The target was the proteasome lid subunit RPN8/RPN11 from Actinomadura, or possibly a single domain of it. Its binding site combined a helical face, rich in aromatic side chains, with neighboring loops.

Target sequence: MLTIERAIVDKIIAHARADHPDEACGIVAGPEGSDRPARFIPMTNAERSPTYHSFDNDEWFRVANEMFDNDEEMIVHYHSHTSTEAYPSRTDLDYLRSSLADPRVHRVIVSTQAPDEVEFRSYLLVDGEPVEEEVQIVESYG

The starting binder was a nanobody: EVQLVESGGGVVQPGGSLRLSCVASRIPVGAFTMAWYRQTPGNQRDWLATIYPSGITNYADSVKGRFTVSRDNAKNTVYLQMNSLRPEDTALYYCRDNYFDYWGQGTLVTVSS

Modelled complex:
Amino acid sequence: MLTIERAIVDKIIAHARADHPDEACGIVAGPEGSDRPARFIPMTNAERSPTYHSFDNDEWFRVANEMFDNDEEMIVHYHSHTSTEAYPSRTDLDYLRSSLADPRVHRVIVSTQAPDEVEFRSYLLVDGEPVEEEVQIVESYG
Amino acid sequence: EVQLVESGGGVVQPGGSLRLSCVASRIPVGAFTMAWYRQTPGNQRDWLATIYPSGITNYADSVKGRFTVSRDNAKNTVYLQMNSLRPEDTALYYCRDNYFDYWGQGTLVTVSS
Repeated sequence: MLTIERAIVDKIIAHARADHPDEACGIVAGPEGSDRPARFIPMTNAERSPTYHSFDNDEWFRVANEMFDNDEEMIVHYHSHTSTEAYPSRTDLDYLRSSLADPRVHRVIVSTQAPDEVEFRSYLLVDGEPVEEEVQIVESYG
Repeated sequence: EVQLVESGGGVVQPGGSLRLSCVASRIPVGAFTMAWYRQTPGNQRDWLATIYPSGITNYADSVKGRFTVSRDNAKNTVYLQMNSLRPEDTALYYCRDNYFDYWGQGTLVTVSS
């Protein structure tokens, strides 16, 4: 289950809408050992691929080092689909089923194919397979 | 620019052990997914083991129980502990960071009787 503040969900959706018809991607970081997405970090999708590896290299270097220095980790990776549903594409599935995808990371896909009906779904690796998980939107982490 | 330098390869008898090291520059090894691969002549590189930023590890079936991946963030180093080595483990061993698809030069492991 992904528990996430509405303010962060709104930022992810806003980024996806703003970049439409180009695909958006980014990260929500949180404290190391936490399951609390706390810091929204929109990223440049350098290759128009909905995978973790499509971030601009210099931007990702900077963000990854900043997170490490601040005792943060990636809690959520998100990207958008502009012409398909919020379901992993073949490329997404190939990456998620590889040895390279961190099973700790919540994988959010947002679909902007229907601008008035934006889908927001989350997936987590269970025994090496991406499985849709429940999303619990909260006003604050209490 | 990321640089990865593997070391610790050598000649060892069957049943022996080696520890490989991969020293990284420009990135903390704890911030990126790091993996070990090996290659024999004329074949593709085979994935062996991964350590994620979260600390979770994963292994190919062929090496589970014999190989252990670990890291030391203070030394910015990833390790591959290889136990119960077999002649079929003879290969060039590579460290890889999964983001930039950068490979080191490799370190040669020869297992021979």

Residues are numbered sequentially along each chain, not by an antibody scheme. All structures and outcomes came from computation, and experiments might tell a different story.

At the start, the binder's CDR1 lay against the target's helical residues Phe61, Ala64, Asn65 and Phe68. CDR2 met the target loop from Ser99 to Arg104, while CDR3 reached the target's Phe55, Asn57, Trp60, Phe61 and Leu100.

The first round put valine in place of Ala31 in CDR1, and the result outperformed the starting binder in silico. Alanine had touched only the target's Phe68, whereas valine also reached Ala64. Its extra methyl groups probably filled nonpolar space along the helix. The binder's Arg26 also picked up contacts with the target's Phe61 and Asn65, although the binder's Ser54 lost its hydrogen bonds to the target's Asp102. This variant became the working design.

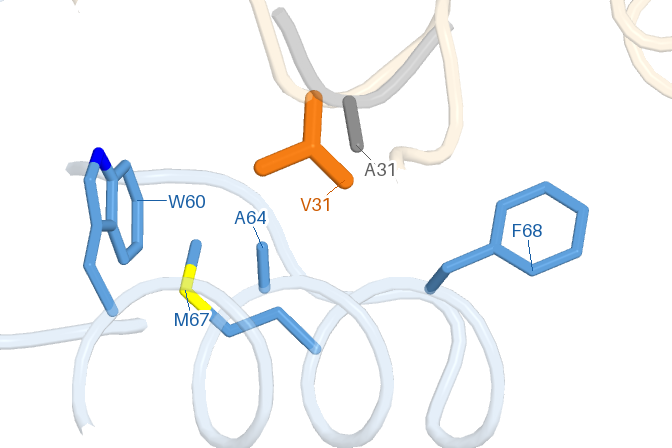
Valine in place of Ala31, with the old side chain in gray, the new one in orange and the target's Trp60, Ala64, Met67 and Phe68 in blue. These views use one predicted model apiece and draw its polar contacts as dashes; the text goes by what most predictions agree on, which may be fewer bonds.

Phenylalanine in place of Tyr52, in CDR2, brought a predicted gain in round two. Removing the hydroxyl cost a hydrogen bond to the backbone of the target's Ser99, but the ring still rested on Ala101, Asp102 and Pro103. A polar group must shed water to enter an interface, and this bond may not have repaid that cost. Phe52 joined Val31 in the working design.

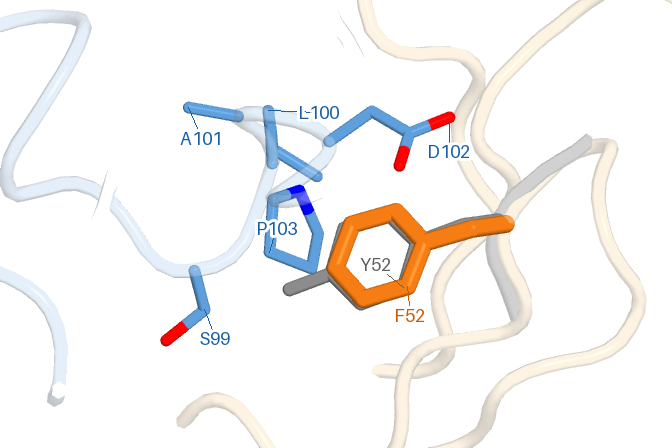
Phenylalanine in place of Tyr52, beside the target loop from Ser99 to Pro103.

Round three tried isoleucine in place of Asn98 in CDR3, which made a far poorer predicted binder. Both side chains packed against the target's Leu100, but only asparagine could hydrogen-bond to the target's Tyr95. The binder's Thr33 also lost its packing and backbone hydrogen bond with Leu100. In this setting, the added nonpolar surface apparently could not offset those losses, and Asn98 stayed.

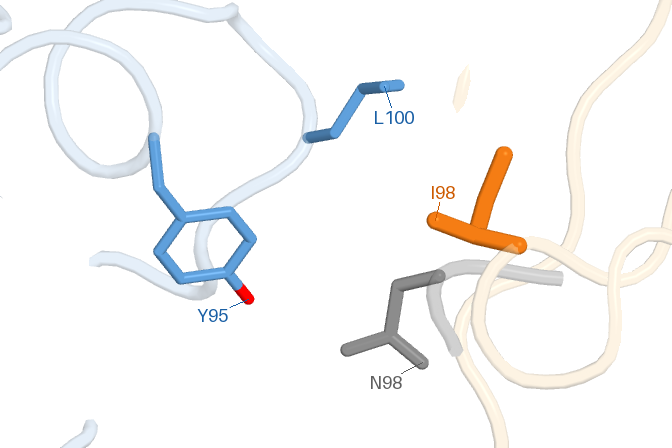
Isoleucine in place of Asn98, near the target's Tyr95 and Leu100.

Aspartate in place of Tyr99, also in CDR3, was computed to be strongly unfavorable in round four. Tyrosine had packed against the target's Phe55 and Trp60 and hydrogen-bonded to the Phe55 backbone. Aspartate only grazed Thr51 and Trp60, and CDR1 lost several contacts with the helix. A short, charged side chain was probably a poor substitute for a ring in this aromatic patch, and the tyrosine was kept.

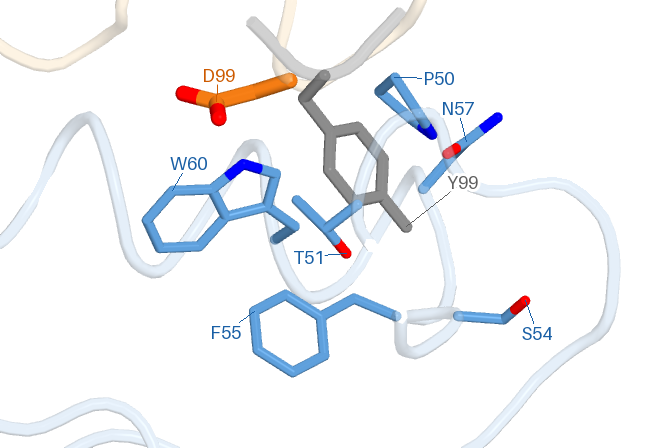
Aspartate in place of Tyr99, with target residues including Thr51, Phe55 and Trp60.

In round five, arginine in place of Pro28 in CDR1 left predicted binding essentially unchanged. Proline had lain against the target's Ala64, Asn65 and Phe68. Arginine kept the Phe68 contact, hydrogen-bonded to Asn65 and formed a salt bridge with Asp69. However, the binder's Val2 and Arg26 lost their packing on the target's Phe61, and Arg26 lost its backbone bond to Asn65. Gains and losses seemed to cancel, so the working design retained proline.

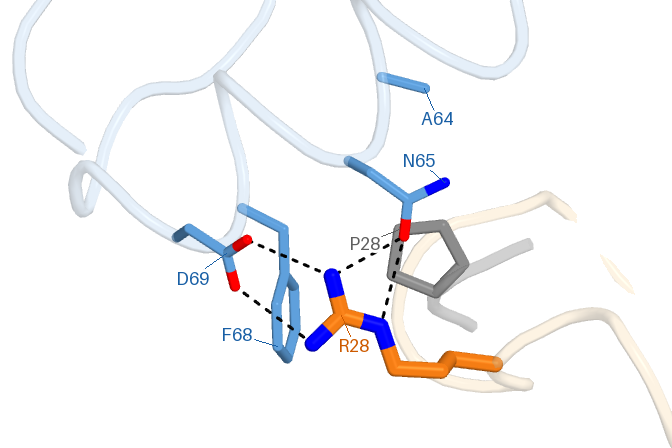
Arginine in place of Pro28, beside the target's Ala64, Asn65, Phe68 and Asp69.

A large predicted loss followed in round six, with leucine in place of Phe52. The ring had covered the target's Ala101, Asp102 and Pro103, but the leucine variant could not be placed reliably, so its contacts were unknown. Flat rings often stack well against proline and peptide bonds, which a branched side chain may have been unable to mimic. The replacement was dropped.

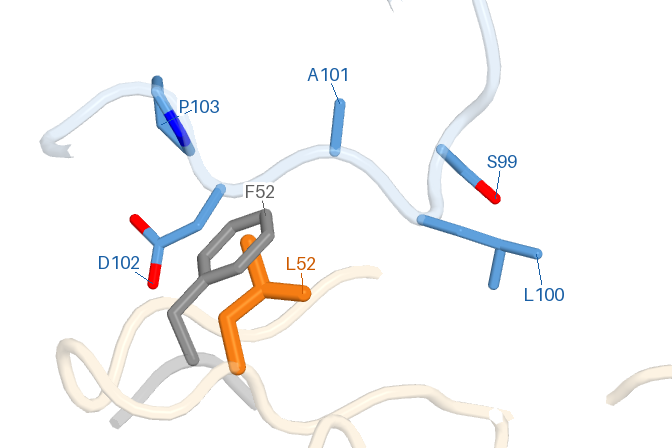
Leucine in place of Phe52, with the target's Ser99, Leu100, Ala101, Asp102 and Pro103.

Round seven combined glutamine in place of Thr50 with arginine in place of Phe52, and this CDR2 pair underperformed badly in silico. Threonine had hydrogen-bonded to the backbone of the target's Ser99, while phenylalanine had packed farther along that loop. No trustworthy binding arrangement emerged. Two long, polar side chains may have fitted poorly there, but their effects could not be separated, and neither was kept.

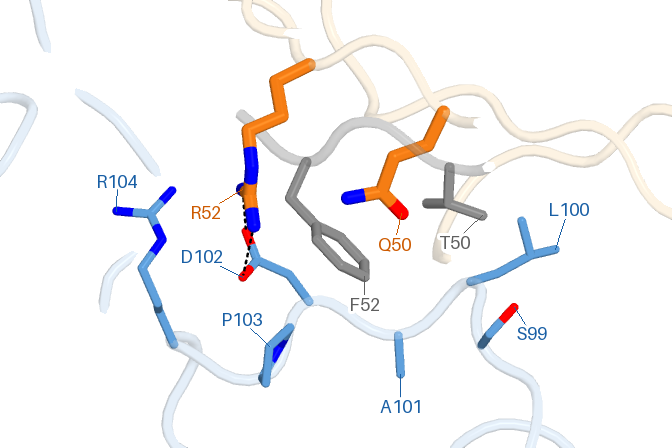
Glutamine in place of Thr50 and arginine in place of Phe52, along the target loop from Ser99 to Arg104.

With methionine in place of Asp97 in CDR3, round eight produced a much poorer predicted binder. Aspartate had only brushed the target's Leu100, and methionine made no consistent contact, so direct interactions explained little. Elsewhere, the binder's Thr33 and Asn98 lost contacts with Leu100, and its Asn73 lost touch with the target's Phe68. The effect was perhaps indirect, through loop shape. Asp97 remained.

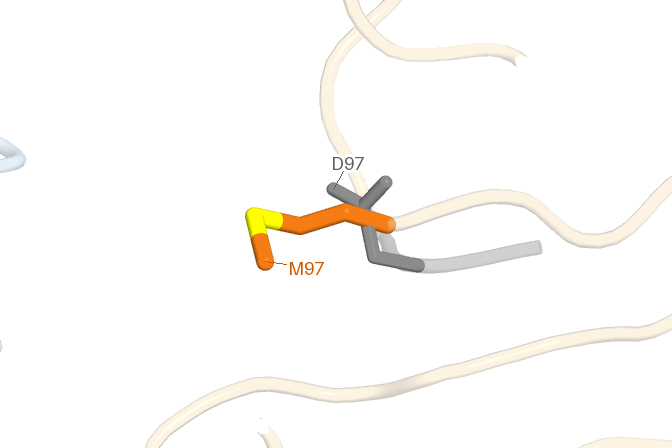
Methionine in place of Asp97, with no target residue close enough to be drawn.

Round nine paired tyrosine in place of Phe32 with serine in place of Thr33, a CDR1 combination computed to be highly unfavorable. Phenylalanine had packed on the target's Trp60 and Ala64, while threonine had touched Leu100 and hydrogen-bonded to its backbone. The variant's position on the target was too uncertain to interpret. Burying a new hydroxyl, losing a methyl group or both could have been responsible, and the pair was discarded.

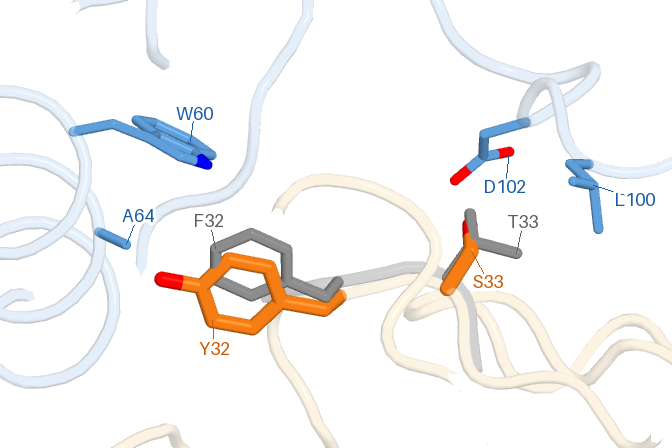
Tyrosine in place of Phe32 and serine in place of Thr33, near the target's Trp60, Ala64, Leu100 and Asp102.

Tryptophan in place of Arg26, in CDR1, underperformed the working design in silico in round ten. The backbone hydrogen bond to the target's Asn65 survived, but arginine's packing against Phe61 did not. The rigid indole perhaps could not lie where the flexible arginine had, and it was not adopted.

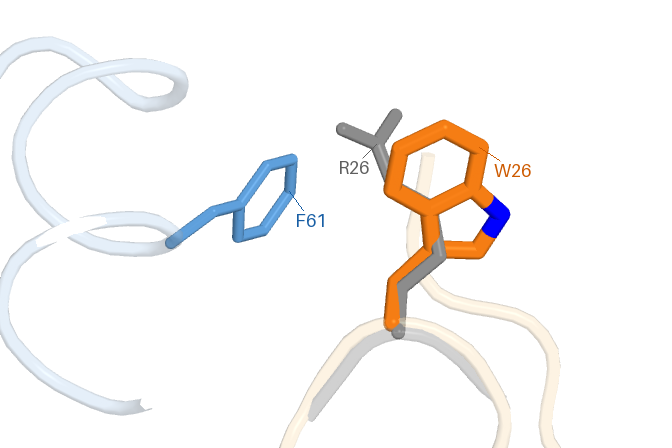
Tryptophan in place of Arg26, with the target's Phe61.

In round eleven, lysine in place of Asn98 gave a large predicted loss. Like isoleucine, it still touched the target's Leu100 but made no hydrogen bond to Tyr95. The binder's Thr33 again stopped packing on Leu100, and its Thr50 lost the bond to the target's Ser99. A few new contacts elsewhere did not compensate, suggesting that asparagine helped seat this version of the binder against the loop. It was retained.

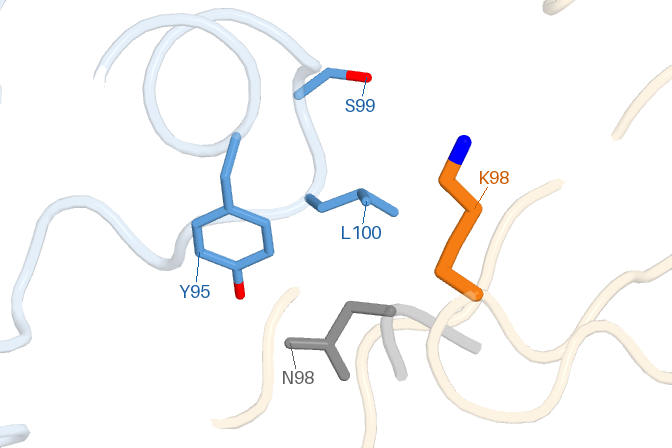
Lysine in place of Asn98, near the target's Tyr95, Ser99 and Leu100.

Round twelve placed leucine where Phe100 had been in CDR3, and the variant underperformed by a wide margin in silico. The ring had spanned the target's Asn57, Trp60 and Phe61, whereas leucine reached only Asn57. Losing touch with both aromatic residues was the likely cause, along with a broken hydrogen bond from the binder's Thr33 to the target's Leu100. Phe100 stayed.

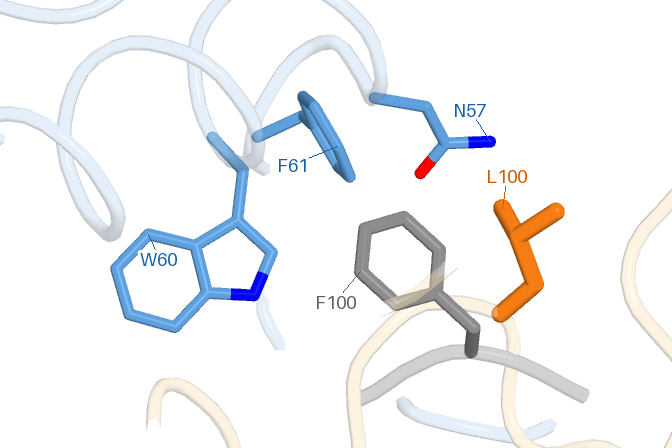
Leucine in place of Phe100, beside the target's Asn57, Trp60 and Phe61.

Threonine in place of Arg26 made a poorer predicted binder in round thirteen. As with tryptophan, the backbone bond to the target's Asn65 persisted while the Phe61 contact vanished. Since a large and a small side chain fared alike, arginine's flexible reach or its charge may have mattered more than bulk. The working design was left as it was.

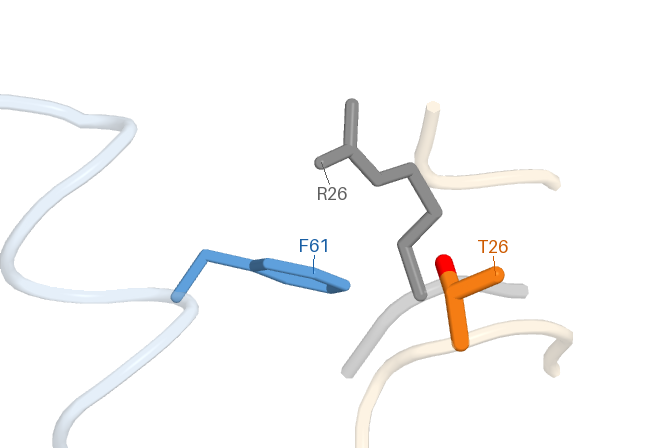
Threonine in place of Arg26, with the target's Phe61.

Round fourteen introduced leucine in place of Asp97 and isoleucine in place of Phe100, and the pair was computed to be roughly neutral. Leu97 reached the target's Phe61, while Ile100 kept the ring's partners, Asn57, Trp60 and Phe61, and added Phe55. CDR3 gained backbone hydrogen bonds, but CDR1 lost contacts. Position 100 could thus do without a ring, perhaps because the aromatic patch stayed covered. Neither replacement was tested alone, and neither was carried forward.

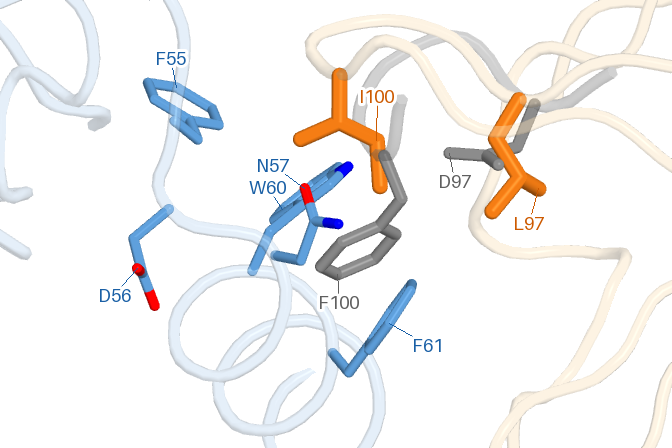
Leucine in place of Asp97 and isoleucine in place of Phe100, with the old binder overlaid on the new pose near the target's Phe55, Asn57, Trp60 and Phe61.

Arginine in place of Pro28 and isoleucine in place of Asn98 came together in round fifteen and delivered a predicted gain. Arg28 again engaged the target's Asn65, Phe68 and Asp69, while Ile98 packed on Leu100 without the Tyr95 bond. The binder's Val31, Phe32 and Ile56 gained contacts, and its Val2 and Arg26 lost theirs. Separately, the arginine had been neutral and the isoleucine strongly unfavorable in silico, so the benefit belonged to the pair. The contacts did not clearly explain why, though a shift in CDR1 may have accommodated the isoleucine. Both replacements entered the working design.

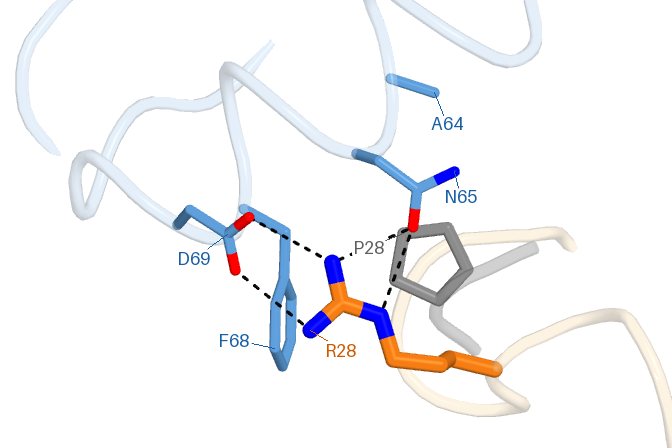
Arginine in place of Pro28, with the target's Ala64, Asn65, Phe68 and Asp69.

That design, carrying Arg28, Val31, Phe52 and Ile98, was the best overall. It far outperformed the starting nanobody in silico, and its interface was modelled with confidence.

Final sequence: EVQLVESGGGVVQPGGSLRLSCVASRIRVGVFTMAWYRQTPGNQRDWLATIFPSGITNYADSVKGRFTVSRDNAKNTVYLQMNSLRPEDTALYYCRDIYFDYWGQGTLVTVSS

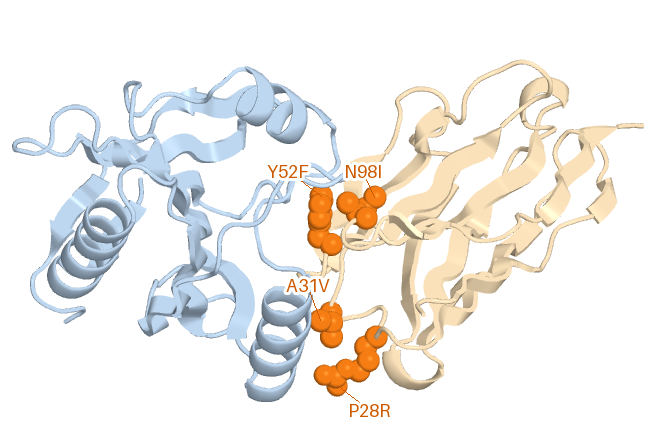
The final complex, with the target in pale blue, the binder in pale orange and side chains that differ from the start as orange spheres.

Overall, the predictions favored nonpolar coverage of the target's helical face, with valine at binder position 31 and phenylalanine at 32. In CDR3, they favored Tyr99 against the target's Trp60 and a hydrophobic residue at binder position 100 that reached Phe61. Against the target loop, they preferred a plain aromatic ring at binder position 52, with Thr50 retained for its backbone hydrogen bond. Arginine at binder position 28 complemented the target's Asp69, but paid off only alongside isoleucine at 98; with Pro28 present, asparagine was the preferred residue at 98.

The predictions argued against leucine at binder position 52, aspartate at 99, lone replacements with methionine at 97, lysine at 98 or leucine at 100, and tryptophan or threonine at 26. They also disfavored pairing Gln50 with Arg52, or Tyr32 with Ser33.